A histidine on a loop of the target, a C1q domain-containing protein from the oyster Crassostrea gigas, lay within reach of both the first and third helices of a 63-residue minibinder. The site also took in neighbouring strands and the target's N-terminal helix, where hydrophobic side chains were flanked by charged ones.

Target sequence: MEELNFLRQRMDRLQHIITDLSKRGNVNQSLSIETFETRTKQTGNAIRGISTSSIAFYASMSSNEPNVGTHHLLIFDHELLNVRNGYHPHSGVFIAPESGIYVFMWTLRLYEQSIVLVVNGIDYTSIYNRETPGADESVTGYAIARVNQGEDVFLRSHSSFTGTGDIISNDYGLSTFGVWLLC

Starting binder: MSAKEEAIEFAEFIIEQAKKNGASEDAIEILKEMLEVLKKGDYEEVLPEFFRILRQFYALITQ

Predicted structure:
Amino acid sequence: MEELNFLRQRMDRLQHIITDLSKRGNVNQSLSIETFETRTKQTGNAIRGISTSSIAFYASMSSNEPNVGTHHLLIFDHELLNVRNGYHPHSGVFIAPESGIYVFMWTLRLYEQSIVLVVNGIDYTSIYNRETPGADESVTGYAIARVNQGEDVFLRSHSSFTGTGDIISNDYGLSTFGVWLLC
Amino acid sequence: MSAKEEAIEFAEFIIEQAKKNGASEDAIEILKEMLEVLKKGDYEEVLPEFFRILRQFYALITQ
């Protein structure tokens, strides 16, 4: 009871900070050269095994994702595959269990939206759909990226472009996100 | 992994990223206080909102 109230109060305070940050637009920070260099630097890991060191995940949205504004991190709550537990379905973040070259693929049912793949804090690539009026469309993106162990990858809406509509996911077509380790 | 375990790990990750990205000391302290409460008990009712707030915060402090 007392601890729950404390937790709720802290969550409310953080929400106020989030609202202030959104109004100011001052969270658009560039990655430092050191961060970029670390992300691209190969650590000299040994040659990986084929079957016992496989890393892959594939997850879908079990229902539509509502209230997609700017800076909206997408979650894929229904994990169909999560080898080595790199994907965290409550946070929506993939954290690389090992360094390597990864392939990321996503299919999203979008009205008008710009969706960004973020790799270790860098806007790595994006997709954009210009809706047919009143209709969502299925759009697929992919990326090939070197990711170091412990680095994160996720999808989010654009930082400054406010899109329209929910991200749609249902039995006619699922919005999905997946990864596998190439080497 | 349980939702509680993931919430704790996510909060720890976000605290580290907030420090790395120069978030305010106030925000970092709030996150640390939330984390300590989560470690002490089961608050499953608030976890969906907790995840949503942390995701929103993280998206804002990154590009």

That histidine was His90. The structures, and each verdict on whether binding rose, fell or held steady, were computed rather than measured. Every mutant was made from the working design, the best binder up to that point, and compared with it.

## Mutant 1: three polar groups

The E33F, Q56M, Y58F mutant was predicted to bind far worse and was dropped. The binder's Glu33, in helix 2, had formed a salt bridge with target Arg10, while Gln56 and Tyr58, in helix 3, had hydrogen-bonded to target Gln15 and Asp152. The hydrophobic replacements could reproduce none of these bonds, but with no reliable model of the complex, the costliest loss was unclear.

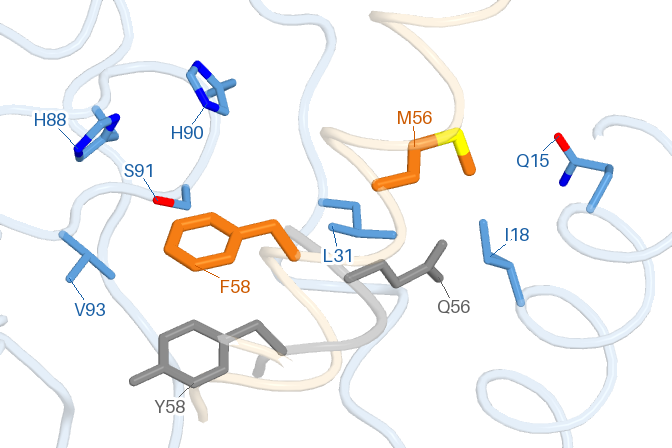
Y58F and Q56M with target Gln15, Ile18, His90 and Ser91, the old side chains in gray, the new in orange and target residues in blue. In every panel, a dashed line is a polar contact in that particular model; the text counts only contacts that most of the models share.

## Mutant 2: toward the C-terminus

For binding to the target, R55F, Y58F and Q63T together were predicted to be detrimental. The binder's Arg55 had lain against target Leu73, Ile75 and Ser91 and hydrogen-bonded to the His90 backbone, a bond phenylalanine cannot make. Its Tyr58 again lost its hydroxyl, and the terminal Gln63, beside target Gln29, was shortened. The mutant's placement was uncertain.

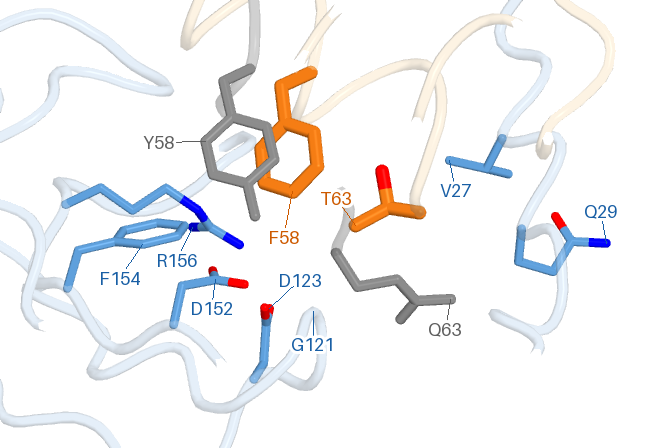
Q63T and Y58F with target Gln29, Asp152, Phe154 and Arg156.

## Mutant 3: the middle of helix 2

Once M34E and T62S were made, the binder was expected to grip more loosely than the working design. Its Met34 had nestled among target Leu7, Arg10, Met11 and Leu14, whereas Thr62 only grazed target Phe154. Placing a carboxylate in that largely hydrophobic patch was the likelier cost, although no dependable pose emerged to confirm it.

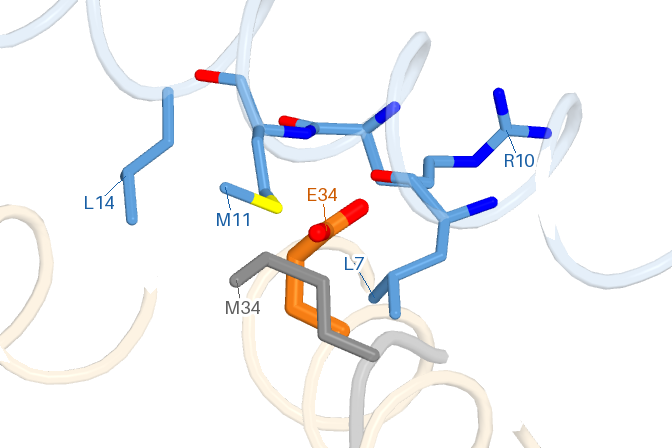
M34E, laid onto the earlier design's pose, with target Leu7, Arg10, Met11 and Leu14.

## Mutant 4: exchanging rings

With Y43H, F51H and I61F, predicted binding was essentially unaffected. In the binder's loop before helix 3, Tyr43 had covered target Glu3, Leu4 and Leu7; histidine gave up Leu4 but hydrogen-bonded to Glu3. The binder's His51 kept target His90 and lost Ser91, while its Phe61 reached target Leu31. Gains and losses apparently balanced, and the substitutions were not retained.

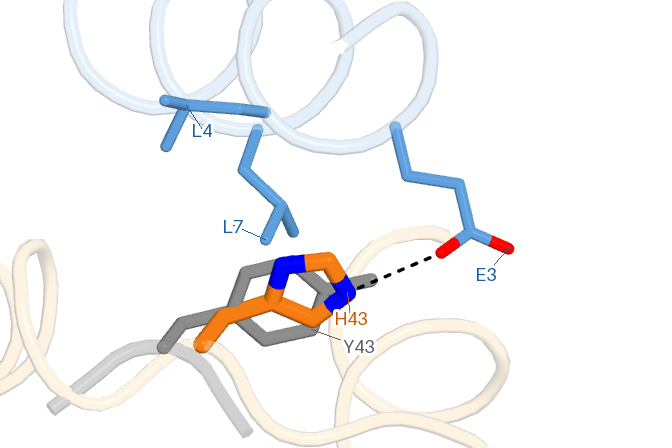
Y43H with target Glu3, Leu4 and Leu7.

## Mutant 5: smaller side chains on helix 3

The binder with V46A and R55S was a weaker predicted hit than the working design. Its Val46 had touched target Leu4 and Arg8, and alanine offered less surface to both. Serine at 55 was probably too short to span target Leu73 and Ile75 and reach the His90 backbone. The new contacts could not be established.

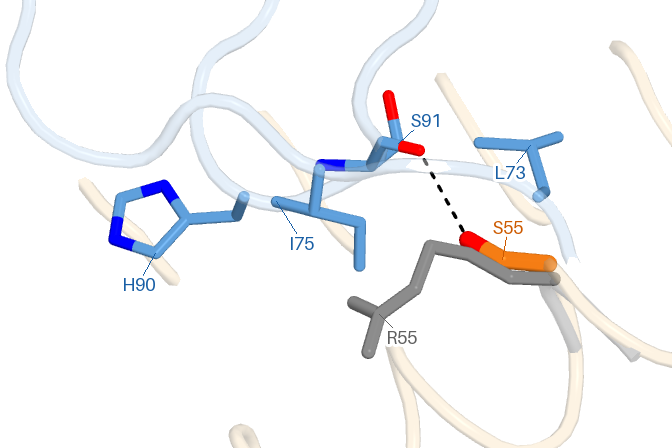
R55S with target Leu73, Ile75, His90 and Ser91.

## Mutant 6: a change in each helix

The A3Y, E33I, L60V mutant was computed to bind worse and was set aside. Tyrosine added bulk where the binder's Ala3 had met target His90, and isoleucine removed the charge paired with target Arg10. Valine shortened Leu60, which had rested against target Ile18 and His71. The complex was too uncertain to distinguish these effects.

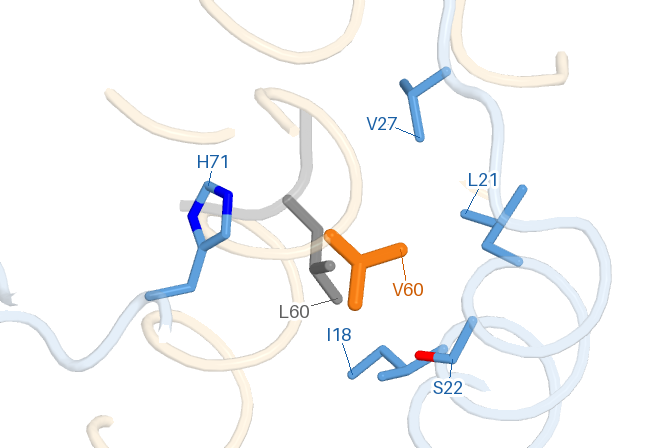
L60V with target Ile18, Leu21 and His71.

## Mutant 7: two isoleucines

For predicted binding, I30T with I53T was detrimental. The binder's Ile30 had leaned on target Arg10 and Arg13, and its Ile53 on target Met11 and Leu14. Threonine preserves the branching but is smaller and carries a hydroxyl. No trustworthy pose was obtained, though added polarity against this face of the target helix was a plausible cause.

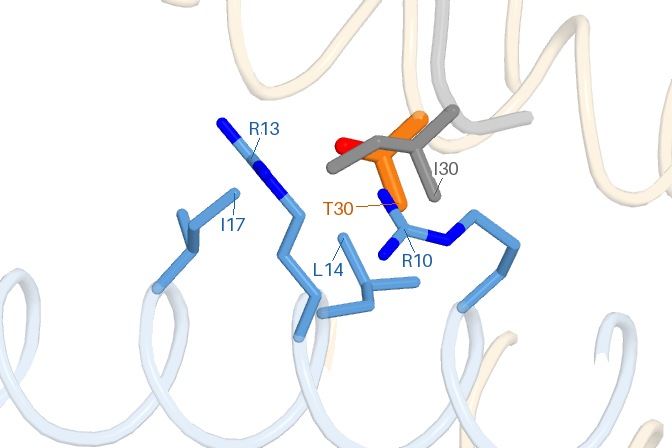
I30T with target Arg10, Arg13, Leu14 and Ile17.

## Mutant 8: the N-terminus and a loop

Once M1N and Y43E were introduced, the modelled grip was looser than that of the working design. The binder's Met1 had only brushed target His88, so suspicion fell on position 43. Glutamate there removed the ring covering target Leu4 and Leu7 and could repel target Glu3, unlike the earlier histidine. The arrangement of the complex remained unresolved.

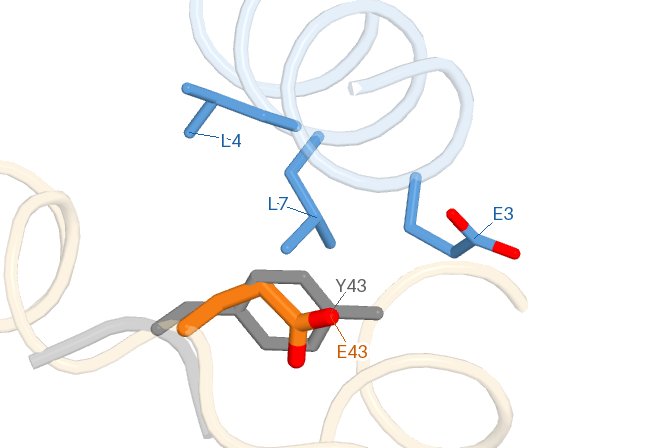
Y43E with target Glu3, Leu4 and Leu7.

## Mutant 9: both regions of the site

With E6N and I53T, predicted binding suffered. The binder's Glu6, in helix 1, had lain against target His88 and His90 and hydrogen-bonded to the backbone of His90 and Ser91. Asparagine, shorter and uncharged, may have fitted that loop less well. However, the model was unreliable, and I53T had already appeared in another weakened mutant.

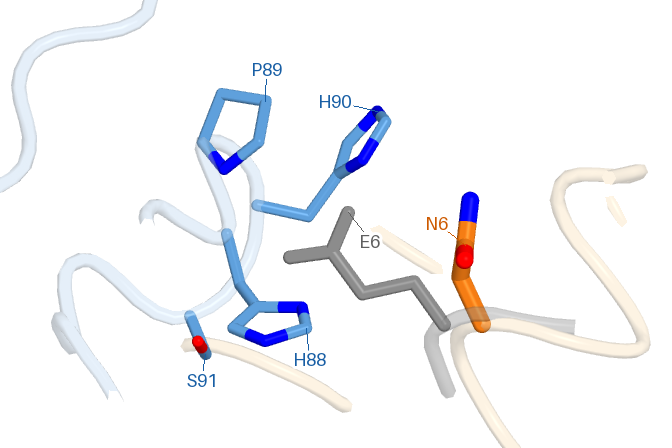
E6N, laid onto the earlier design's pose, with target His88, Pro89, His90 and Ser91.

## Mutant 10: charged side chains

The binder with F10D and K40R was predicted to be comparable to the working design, which stayed unchanged. Its Phe10 had touched target Ser91; aspartate hydrogen-bonded to both Ser91 and His88. Its Lys40 had lacked a steady partner, but arginine formed a salt bridge with target Glu3. Losses elsewhere, including the bond from binder Glu6 to the target's Ser91 backbone, may have offset these gains.

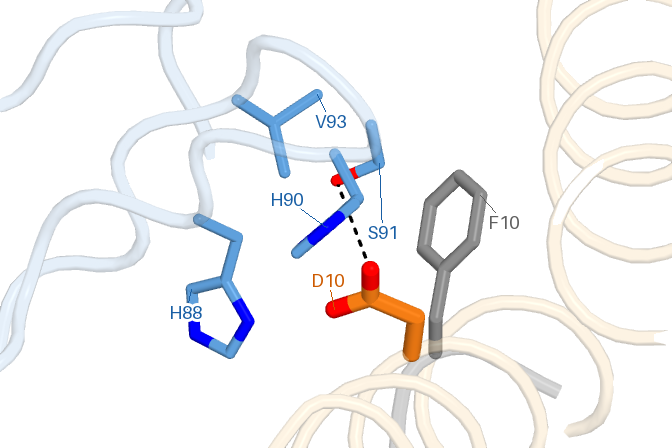
F10D with target His88, His90, Ser91 and Val93.

## Mutant 11: a methionine and a leucine

The M34Y, L60N mutant was expected to bind worse and was discarded. A rigid tyrosine may have fitted poorly where the binder's flexible Met34 had settled among target Leu7, Met11 and Leu14. Asparagine at 60 offered a polar amide to target Ile18 in place of hydrocarbon. Both explanations were tentative, since the binder could not be placed with confidence.

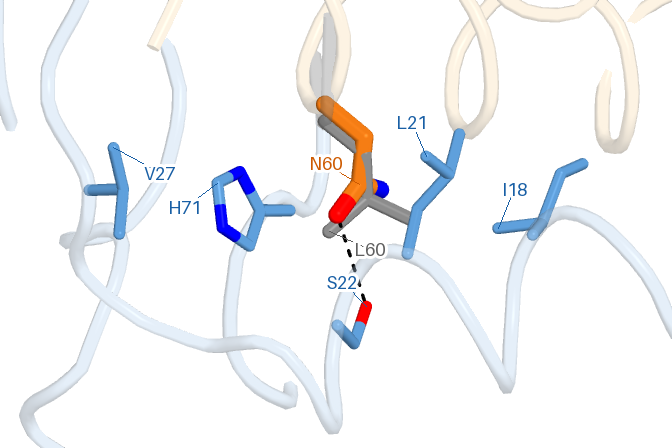
L60N with target Ile18, Leu21 and His71.

## Mutant 12: adjacent aromatics

For binding to the target, F57Y with Y58L was predicted to be beneficial, and this mutant became the working design. The binder's Tyr57 kept the contacts of phenylalanine with target Leu14 and Ile18 and extended to Leu21. Its Leu58 left target Asp152 but stayed against Phe154 and met Leu73. The hydrogen bond to Asp152 was therefore dispensable here, and a better hydrophobic fit may have explained the pair's gain.

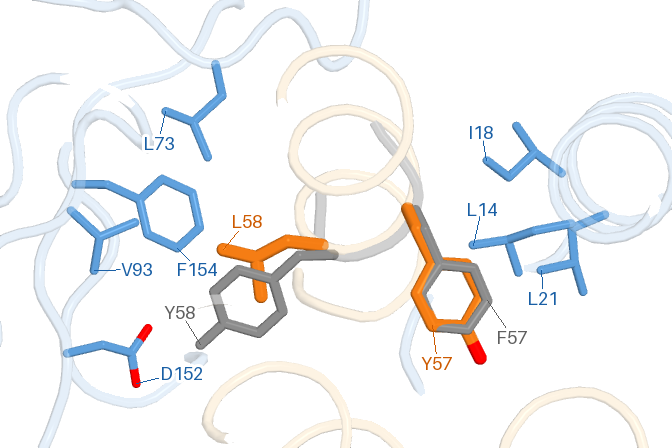
F57Y and Y58L with target Leu14, Ile18, Leu21, Leu73, Asp152 and Phe154.

## Mutant 13: helices 1 and 2

Once E6A, K20M and M34L were made, the binder was predicted to grip far more loosely than the working design. Alanine at 6 could not reproduce the side-chain hydrogen bonding to the target's His90 loop. Leucine at 34 stayed hydrophobic but put a branch where methionine had lain between target Leu7 and Met11. The binder's Lys20 had scarcely reached target Asn120. Without a credible pose, the blame could not be divided.

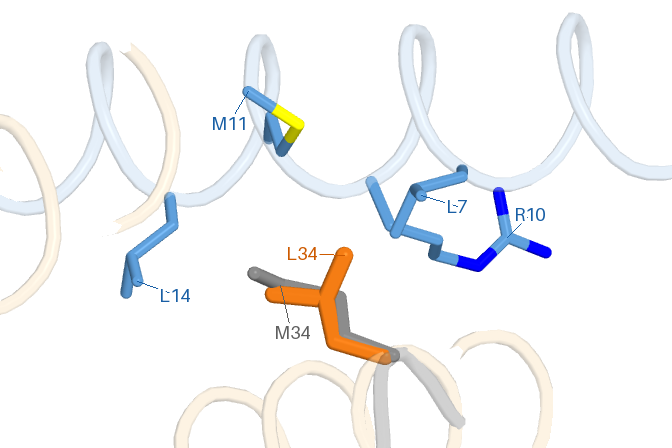
M34L, laid onto the earlier design's pose, with target Leu7, Arg10, Met11 and Leu14.

## Mutant 14: positions 3, 33 and 56

With A3M, E33D and Q56K, predicted binding improved greatly, and all three were carried forward. The binder's Met3 touched target His90, as alanine had. Its Asp33 preserved the Phe6 contact and Arg10 salt bridge with the target, using a shorter side chain. Its Lys56 stayed against target Ile18 but traded a hydrogen bond with Gln15 for one with the Thr70 backbone, whose carbonyl suits an amino group. These modest shifts did not fully explain so large a gain.

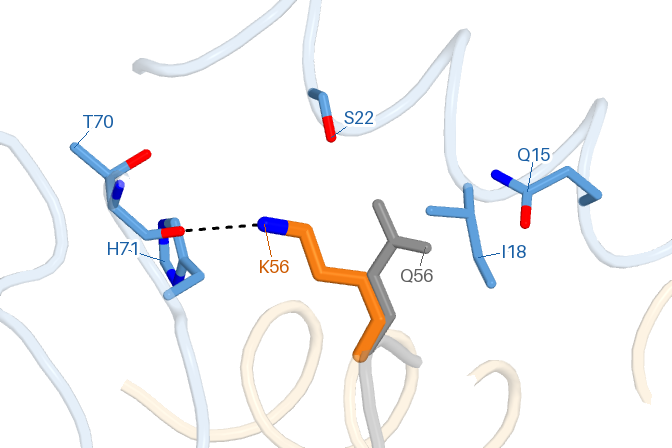
Q56K with target Gln15, Ile18, Thr70 and His71.

## Mutant 15: shorter side chains at 6 and 60

The binder with E6N and L60A was a far weaker predicted hit than the working design. Its Asn6 hydrogen-bonded to target His90 but lost the contact with His88 and the bonds to Ser91 and the loop backbone. Its Ala60 touched target Leu21 instead of Ile18 and His71. Both positions seemed to need their longer side chains, though neither was tested alone.

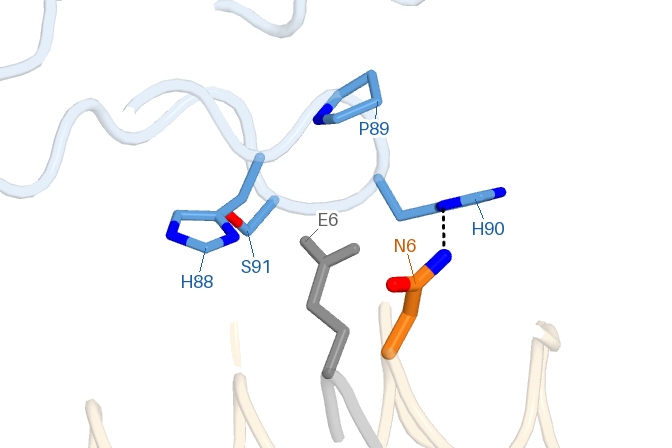
E6N with target His88, Pro89, His90 and Ser91.

## Mutant 16: around the target's N-terminus

The K20A, K40R, E45W mutant was computed to bind far worse and was rejected. The binder's Ala20 had no steady partner, and its Arg40 again paired with target Glu3. Tryptophan at 45, in helix 3, replaced a salt bridge to target Arg8 with packing against Leu4 and Arg8, both of which the binder's Val46 lost. Because K40R had been tolerated earlier, the bulky ring and lost charge were the likelier causes.

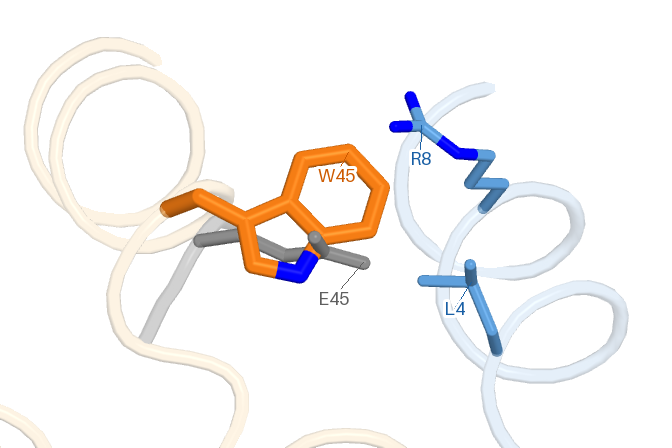
E45W with target Leu4 and Arg8.

## Mutant 17: two hydrophobic exchanges

For predicted binding, F10M with I30V was beneficial, and both entered the working design. The binder's Met10 touched target His88 and Val93 as well as Ser91, perhaps because a flexible chain followed the surface better than a ring. Its Val30, similar in shape to the earlier threonine but nonpolar, kept target Arg10 and Arg13 and added Leu14. The binder's Glu9 also gained a hydrogen bond to target His88.

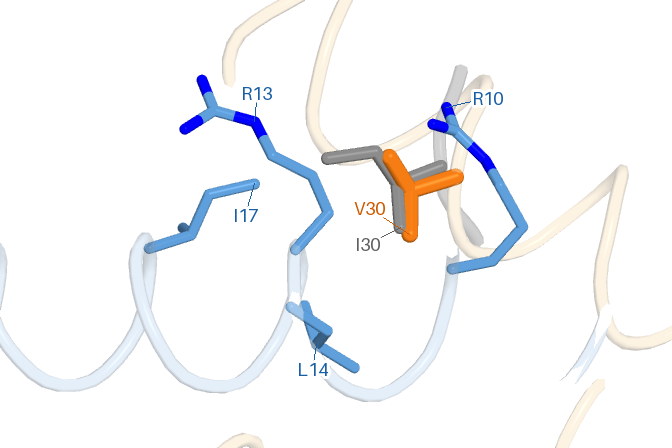
I30V with target Arg10, Arg13, Leu14 and Ile17.

## Mutant 18: two glutamates and a glutamine

Once E29Q, E49V and Q63R were made, the expected grip was far looser than that of the working design. The binder's Glu29 had only skimmed target Arg10, and its Glu49 had touched target Met11, close to the like-charged Asp12. Its Gln63 had by then come to hydrogen-bond with target Asp123 and Arg156. Arginine could have disrupted those bonds and repelled Arg156, outweighing any relief near Asp12, but no firm pose supported this inference.

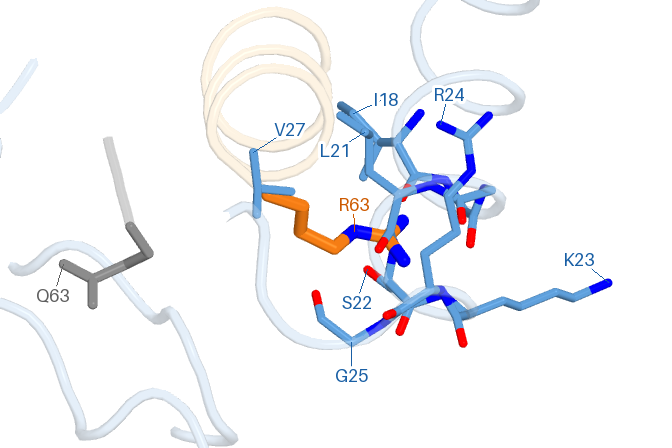
Q63R, laid onto the earlier design's pose, with target Ile18, Leu21, Ser22, Arg24 and Val27.

## What the predictions favored

The best design overall was mutant 17, which carried A3M, F10M, I30V, E33D, Q56K, F57Y and Y58L. It was predicted to bind far better than the starting design, through a confidently modelled interface.

Final binder: MSMKEEAIEMAEFIIEQAKKNGASEDAIEVLKDMLEVLKKGDYEEVLPEFFRILRKYLALITQ

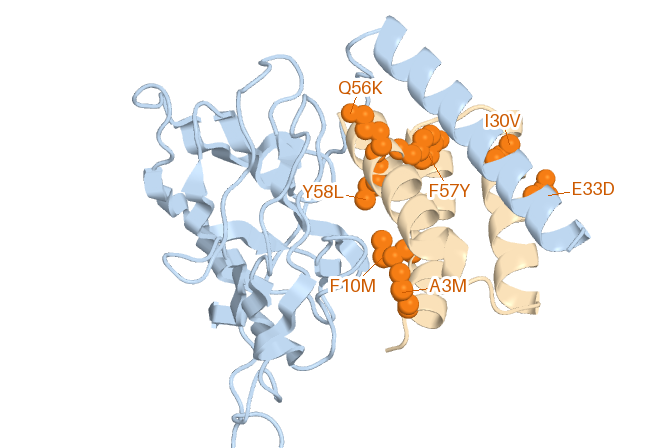
The final complex, with the target in pale blue, the binder in pale orange and side chains that differ from the start as orange spheres.

Along the target's N-terminal helix, the predictions favored nonpolar side chains at binder positions 30, 34, 53 and 60, particularly methionine at 34 and leucine at 60, with rings at 43 and 57. They favored an acid at 33 for target Arg10 and keeping Glu45 near target Arg8.

On the target's loops and strands, they favored binder Glu6 and Arg55 for the His90 backbone, Lys56 for the Thr70 backbone, and Gln63 for Asp123 and Arg156. The preferred packing came from methionines at 3 and 10, beside the His90 loop, and leucine at 58, against target Phe154.

Since substitutions always came in groups, these preferences were inferences. The predictions argued against replacing the binder's Met34, Arg55 or Gln63, shortening Glu6 or Leu60, putting threonine at 30 or 53, placing an acid at 43, and exchanging the acids at 33 or 45 for hydrophobic bulk.